# A nanobody against an MmcQ/YjbR family DNA-binding protein

A glutamate stood out from a loop in the middle of the binding site, a negative charge with hydrophobic side chains close by. It belonged to the target, an MmcQ/YjbR family DNA-binding protein, and the binder facing it was a 120-residue nanobody (VHH).

Target sequence: MNAKDFRRIALRMEGAEEGSHMGAVDFRVGGRIFATLAHEKEGYGNLMLTPEQQAAFVAELPEVFLPVHGGWGKNGATHVRLAIVTEDVLEGALRTAWKLRIEKSSKTGKKVSMKKGGLRKARTRQKPMMDCLP

Starting binder sequence: DVQLVESGGGLVQPGGSLRLSCAASGDISGISFMGWYRQAPGKQRELVATINEQGGALYADSVKGRFTISRDNAKNTVYLQMNSLRPEDTAVYYCNAIKLLGGIKPTRYWGQGTLVTVSS

Structure prediction before any mutation:
């Protein structure tokens, strides 16, 4: 896979938004970064995981996952080898990083209710996939 | 279940070549990676090479430029071409298959191993 595929799959996560930090593409949910392309030139996508999640990923699939070098890696930041990773593995890994950010948001408060305003002006942006609950 | 059958091991002189084969059979749907590990006497099993469904490959640094992994998806077979063999390549070579079902937690399958001896 490549950086374009990483981007495509990261943006499948509910509420995911693309941003930039220090000149590198990042992916955010609720304003928190769960993934980046800061090491794209080395052939990596990056996941913001806990040290425990990183250890499990690296132990289970060392062919695909390795720690980021230095202090970022000690805090759980994890490379994905884009050349070898498959779509199913990448989606599962991105979902894990995304869930971590969603779960931390839940610790500080309730899940934000979906806003649907039929007569409201375009002050609130609505995502195409979040228009109504059945 | 997945069964892996290795072949192609043997005795070869330094600088020689061998080609290992590993055929997968059984419940082979969902195999994401196939590859080779090796274990020398008194050492831990180490990755040699792995290949995904799309032909993306990863090699240990110790074998880059000498070994080539390839696969035949129609036969569910992976090959390891080993060139410029050295005595330190002497090991039991194990075929490995990795099945992923909806996540990153793998089920790993191992062949019986095939002995490669590089000696003058």
């Amino acid at each position: 896979m490549n950086a374009k595929d990483f981007r495509r799959i990261a943006l499948r996560m509910e509420g995911a938004e693309e941003g930039s930090h220090m000149g590198a593409v990042d992916f955010r949910v609720g304003g928190r970064i769960f993934a980046t392309l800061a090491h794209e030139k080395e052939g990596y996508g990056n996941l913001m995981l806990t040290p425990e999640q990183q250890a499990a990923f690296v132990a289970e699939l060392p062919e695909v996952f390795l720690p980021v070098h230095g202090g970022w890696g000690k805090n759980g930041a994890t490379h994905v080898r884009l050349a070898i990773v498959t779509e199913d593995v990448l989606e599962g890994a991105l979902r894990t990083a995304w869930k971590l950010r969603i779960e931390k948001s839940s610790k500080t408060g309730k899940k934000v209710s979906m806003k649907k305003g039929g007569l409201r002006k375009a002050r609130t942006r609505q995502k195409p996939m979040m228009d109504c609950l059945p | 279940d997945v069964q892996l059958v290795e072949s192609g091991g043997g005795l070869v002189q330094p600088g020689g070549s061998l080609r290992l084969s590993c055929a997968a059979s059984g419940d082979i749907s969902g195999i994401s990676f196939m590859g080779w590990y090796r274990q020398a006497p008194g050492k831990q099993r180490e990755l040699v090479a792995t290949i995904n469904e799309q032909g993306g490959a990863l090699y240990a640094d110790s074998v880059k430029g000498r070994f080539t992994i390839s696969r035949d998806n129609a036969k569910n077979t992976v090959y390891l071409q080993m060139n410029s063999l050295r005595p330190e390549d002497t090991a039991v070579y194990y075929c490995n298959a990795i099945k992923l079902l909806g996540g990153i937690k793998p089920t790993r399958y191992w062949g019986q191993g095939t002995l490669v001896t590089v000696s003058s």

Every structure and binding effect described here came from computation, and none was measured. Residues were numbered sequentially along each chain, without an antibody numbering scheme.

That glutamate, target Glu63, began with a hydrogen bond to binder Tyr37 and a salt bridge to binder Arg108. The nanobody's CDR1 and CDR2 loops gathered around target Ile84, while CDR3 lay across target Phe57, Glu60 and Leu61. A script chose the mutations, and each mutant was built on and compared with the best design so far, here called the working design.

## CDR3 and CDR2 across the site

When glycine was put in place of Ile104 in CDR3, the binder was predicted to bind the target worse. The isoleucine had rested against the ring of Phe57 on a target helix, and the mutant could not be placed reliably on the target. Glycine removed the side chain and allowed more backbone freedom, either of which could have hurt. Ile104 stayed.

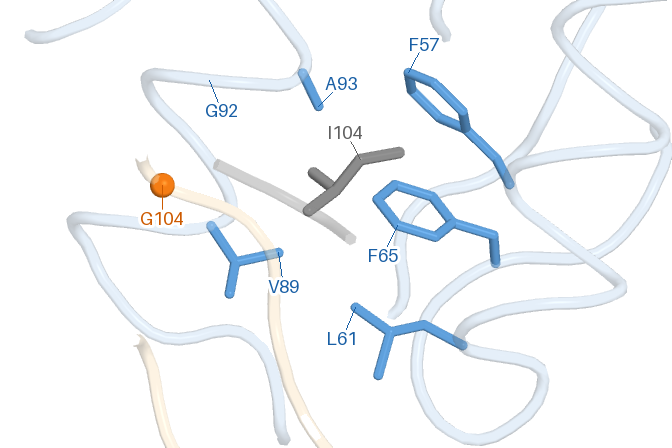
Glycine in place of binder Ile104, laid onto the earlier design's pose near target Phe57, Leu61, Phe65 and Val89, with the old side chain gray, the new residue orange and the target's residues blue. In every panel, a dashed line is a polar contact in that particular model; a bond that most other predictions lack is treated as absent in the text.

Within the binder, threonine in place of Ala57 in CDR2 and valine in place of Gly103 in CDR3 together increased the predicted affinity. Ala57 had only grazed target Ile84, and Thr57 made similarly light contact with target Ala83 and Ile84. Gly103 had hardly reached target Val89, whereas Val103 settled against target Gly92. A glycine in a helix leaves room for a small hydrophobic partner, which may explain the gain, though neither mutation was tried alone. Both entered the working design.

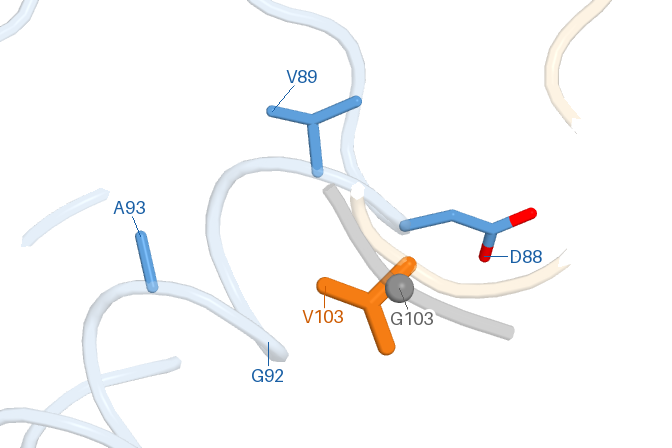
Valine in place of binder Gly103, beside target Asp88, Val89, Gly92 and Ala93.

## Around the target's Glu63 loop

As for lysine in place of Arg108 in CDR3, the binder ended up with far worse computed binding. Arginine had paired with target Glu63 while donating a hydrogen bond to the backbone of target Glu60. The lysine mutant kept the positive charge but gave no dependable binding arrangement. Its single amino group probably could not serve both partners as arginine's broad guanidinium had, and Arg108 was retained.

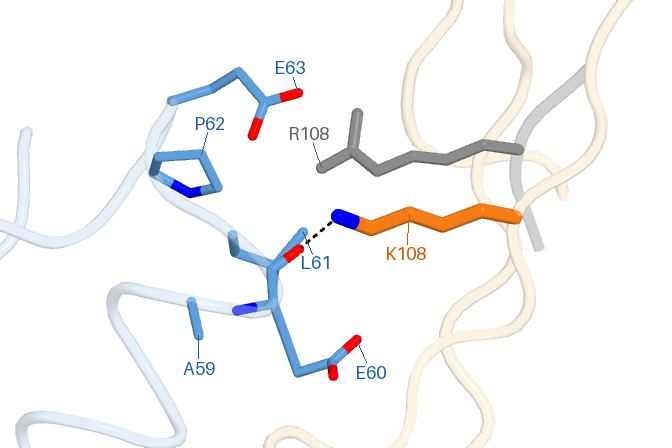
Lysine in place of binder Arg108, with the target stretch from Ala59 to Glu63.

With arginine in place of Leu58 in the binder's CDR2, the modelled complex seemed far more loosely bound. Leucine had lain against target Glu63, Arg81 and Ile84, and the mutant's position on the target was uncertain. A likely difficulty was bringing a positive charge close to target Arg81 while giving up a compact hydrophobic surface. The mutation was dropped.

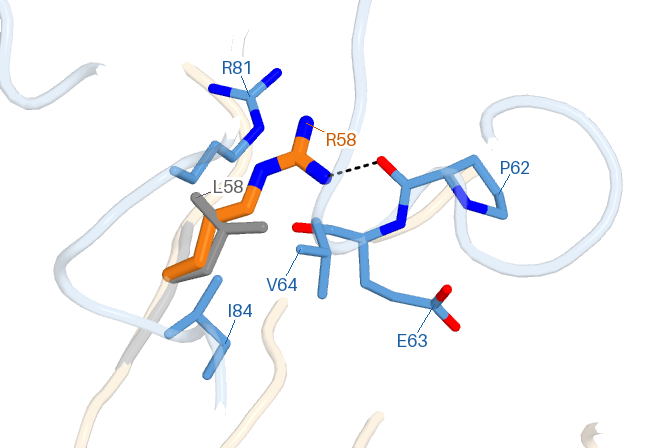
Arginine in place of binder Leu58, near target Glu63, Arg81 and Ile84.

The mutant with leucine in place of Ile98 in CDR3 was expected to bind far more weakly than the working design. Binder Ile98 had only brushed target Glu63, yet no convincing complex emerged with its isomer. The contacts did not explain so large a loss; isoleucine's branching near the backbone may have helped shape the base of CDR3. Ile98 remained.

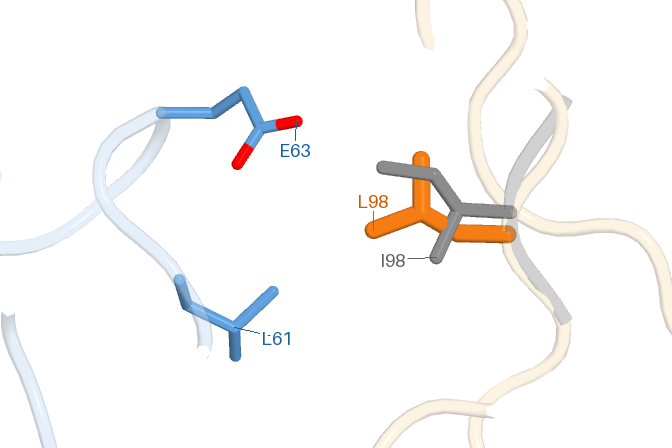
Leucine in place of binder Ile98, next to target Leu61 and Glu63.

## The target's Ile84 loop and nearby helices

When lysine went in place of Asn52 in CDR2, the binder was computed to bind worse. Asparagine had leaned on target Ile84 and hydrogen-bonded to its backbone. Lysine still touched Ile84 but bonded to the backbone of target Val85 instead. Elsewhere, binder Leu100 gained contact with target Thr86, and binder Thr50 lost its packing against Ile84. The longer side chain apparently disturbed the fit around Ile84, and it was not kept.

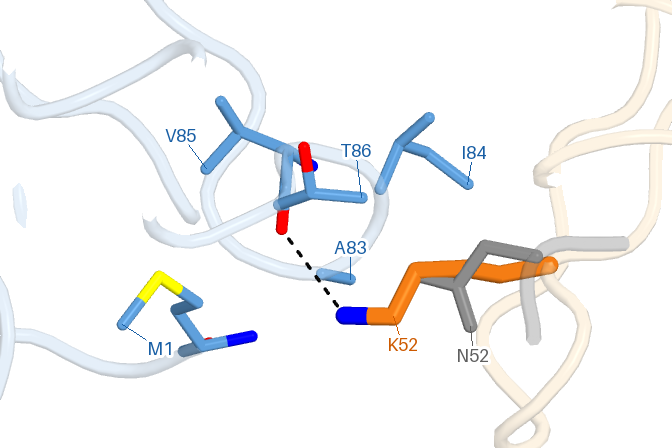
Lysine in place of binder Asn52, alongside target Ala83, Ile84, Val85 and Thr86.

Within the binder, phenylalanine in place of Asn52 and lysine in place of Ile104 sharply decreased the predicted affinity. No trustworthy placement was found for this mutant. The phenyl ring could not supply asparagine's hydrogen bond to the backbone of target Ile84, and lysine put a charge where isoleucine had nestled against target Phe57 and Phe65. Either could have caused the loss, and both were discarded.

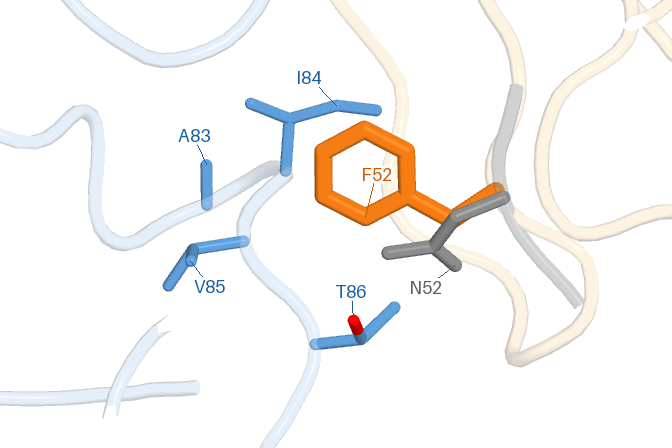
Phenylalanine in place of binder Asn52, laid onto the earlier design's pose beside target Ala83 through Thr86.

As for glutamine in place of Phe33 in CDR1 with lysine in place of Val103 in CDR3, the binder came out binding far worse in the prediction. Phe33 had covered target Val64 and Ile84, and Val103 had sat on target Gly92. Both mutations put polar groups into nonpolar contacts, a plausible reason why the binding mode became unclear, though their effects could not be separated. Neither was carried forward.

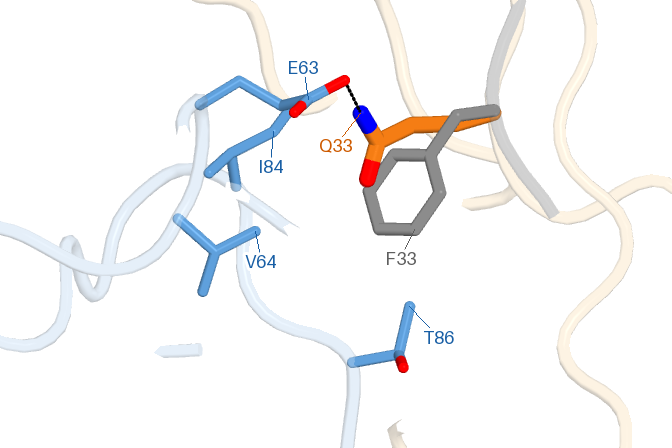
Glutamine in place of binder Phe33, among target Glu63, Val64, Ile84 and Thr86.

## Charged and nonpolar neighbours of target Glu63

With methionine in place of binder Arg108, the computed complex looked much more loosely bound. Methionine was long and flexible, but it could replace neither the salt bridge to target Glu63 nor the hydrogen bond to the backbone of target Glu60. The mutant had no well-defined position on the target, suggesting that length alone was insufficient. Arginine stayed.

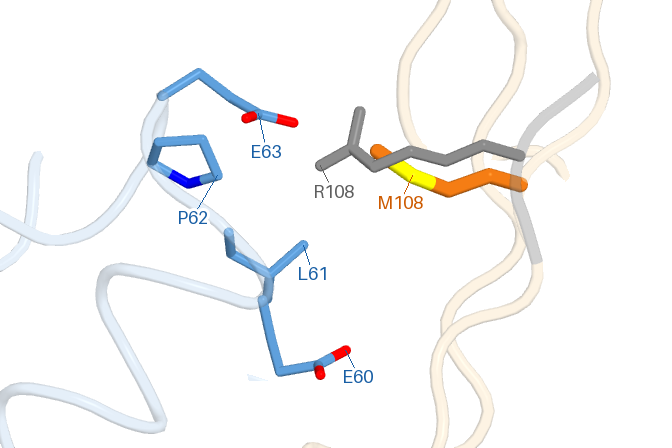
Methionine in place of binder Arg108, facing target Glu60, Leu61, Pro62 and Glu63.

The mutant carrying tryptophan in place of Leu100 in CDR3 was predicted to bind far more weakly than the working design. Binder Leu100 had made a hydrophobic contact with target Leu61, and the new contacts could not be assigned with confidence. Tryptophan was also hydrophobic, so its large, rigid ring probably did not fit the space. Leucine was kept.

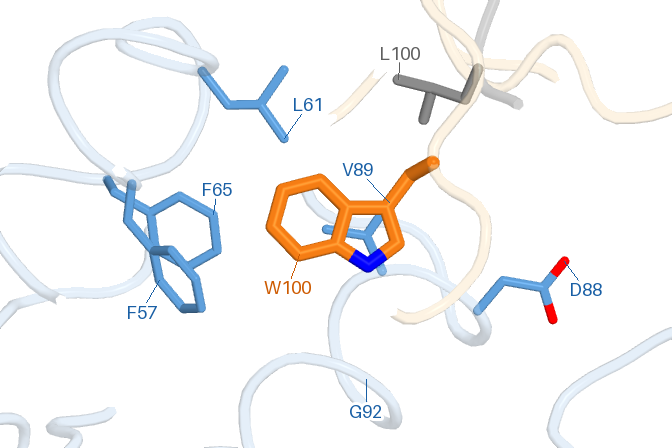
Tryptophan in place of binder Leu100, near target Phe57, Leu61, Phe65 and Val89.

When tyrosine was put in place of Leu58 in CDR2, the binder was predicted to bind the target better. Leucine had touched target Glu63, Arg81 and Ile84. Tyrosine no longer lay against Glu63, but it kept the other packing and added a hydrogen bond to Arg81. A neutral ring with a polar tip seemed to suit this mixed surface in a way that the positively charged arginine tried earlier had not. Tyr58 joined the working design.

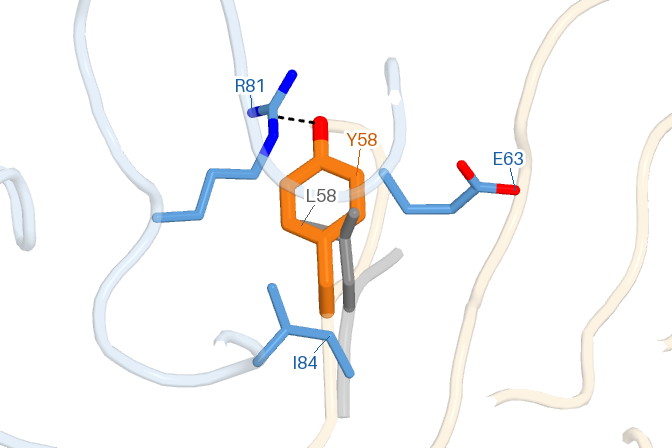
Tyrosine in place of binder Leu58, with target Glu63, Arg81 and Ile84.

## The surface around target Phe57, Glu60 and Leu61

Within the binder, glutamate in place of Leu100 and tyrosine in place of Ile104 greatly lowered the modelled affinity. Glu100 exchanged leucine's contact with target Leu61 for a hydrogen bond to target Thr86 and packing against target Val89. Ile104 had reached target Phe57, Leu61 and Phe65, but Tyr104 held only Phe57. Binder Val103 also moved off target Gly92 and onto Phe57 and Phe65. The new hydrogen bond apparently did not repay the rearranged hydrophobic packing, although the loss could not be assigned to either mutation. Both were dropped.

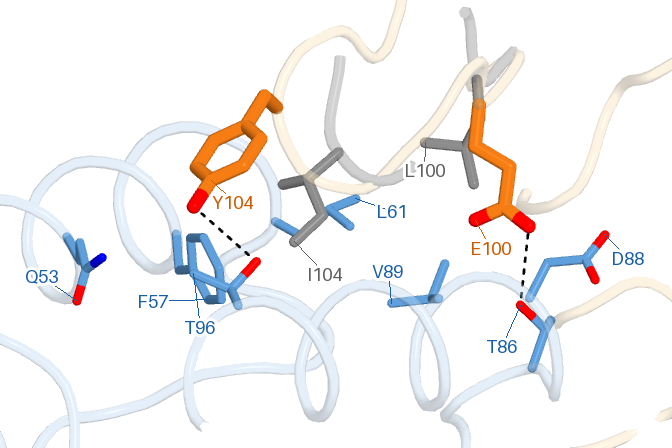
Tyrosine in place of binder Ile104 and glutamate in place of binder Leu100, near target Phe57, Leu61, Thr86 and Val89.

As for proline in place of Arg108, the binder was left with far worse predicted binding and no settled position on the target. Proline offered nothing to replace arginine's bonds to target Glu63 and the Glu60 backbone, and it may also have strained the binder's own backbone. Taken with lysine and methionine, it pointed to a need for the guanidinium group itself. The working design was unchanged.

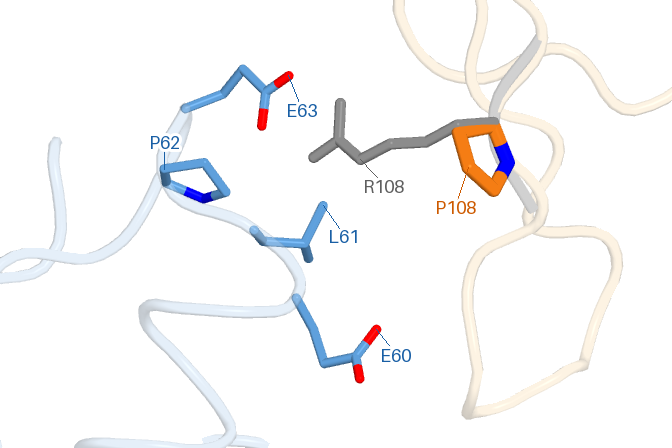
Proline in place of binder Arg108, laid onto the earlier design's pose by target Glu60 through Glu63.

With threonine in place of Pro106 in the binder's CDR3, the modelled complex seemed far more tightly bound. Proline had simply rested on target Glu60. Threonine hydrogen-bonded to Glu60 through both its backbone and its side chain, and lay against target Glu60 and Leu61. Binder Leu100 meanwhile shifted from target Leu61 to Val89. Proline lacks both a backbone NH and a hydroxyl, so supplying these donors beside a glutamate probably accounted for the gain. Thr106 was carried forward.

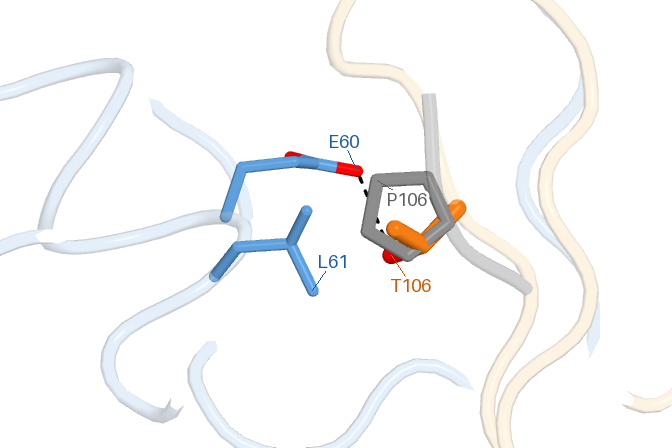
Threonine in place of binder Pro106, with the old binder laid onto the new pose beside target Glu60 and Leu61.

The mutant with asparagine in place of Phe33 in CDR1 and serine in place of Asn96 in CDR3 was expected to bind much more weakly than the working design. Binder Phe33 had spanned target Leu61, Val64, Ile84 and Thr86, whereas Asn33 only skimmed target Glu63, Val64, Ile84 and Thr86. Binder Asn96 had lightly touched Glu63, and Ser96 made no lasting target contact. Binder Thr106 also lost its packing against target Glu60. Removing the aromatic ring was a plausible cause, but no mutant isolated it. Neither mutation was kept.

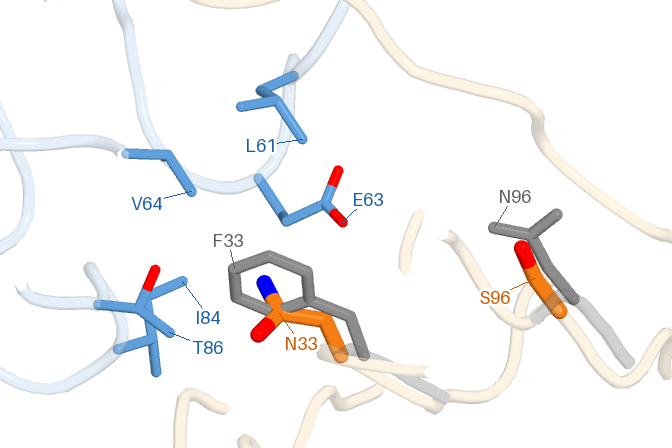
Asparagine in place of binder Phe33 and serine in place of binder Asn96, with target Leu61, Glu63, Val64, Ile84 and Thr86.

## The whole interface

The best design overall carried Thr57, Tyr58, Val103 and Thr106. It was predicted to bind far better than the starting nanobody, and its interface was modelled with confidence.

Final binder sequence: DVQLVESGGGLVQPGGSLRLSCAASGDISGISFMGWYRQAPGKQRELVATINEQGGTYYADSVKGRFTISRDNAKNTVYLQMNSLRPEDTAVYYCNAIKLLGVIKTTRYWGQGTLVTVSS

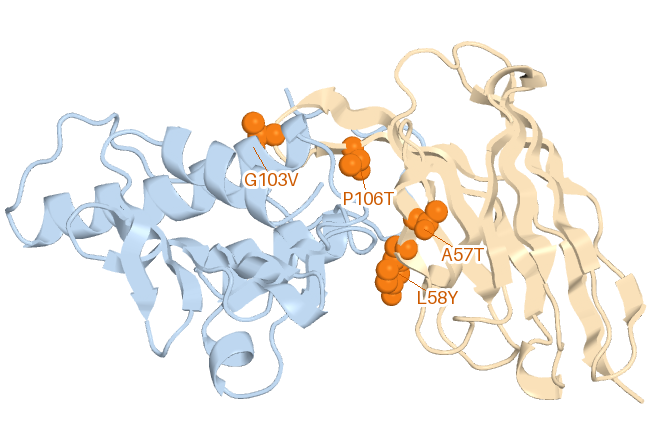
The whole final complex, with the target pale blue, the binder pale orange and the side chains that differ from the start shown as orange spheres.

The predictions favored a binder that met the target's glutamates with well-placed hydrogen-bond donors. That meant arginine at binder position 108 for target Glu63 and the Glu60 backbone, and threonine at 106 for Glu60, with framework Tyr37, never varied, also bonding to Glu63. Around target Ile84, they favored a short amide at binder position 52 and a tyrosine at 58 that could reach target Arg81. In CDR3, they favored branched aliphatic side chains of particular shapes, with Ile98 against target Leu61, Leu100 against target Val89, and Ile104 against target Phe57 and Phe65. An aromatic ring at binder position 33 and a valine at 103 also fitted, though the evidence came only from paired mutations.

The changes to avoid, by these predictions, were replacing binder Arg108 even with lysine, placing a positive charge at 52 or 58, exchanging Ile98 for leucine, enlarging Leu100 to tryptophan, and stripping the side chain from 104. Every mutant that put a charged or small polar residue at the hydrophobic positions 33, 100, 103 or 104 was also predicted to bind far worse, although each carried a second mutation.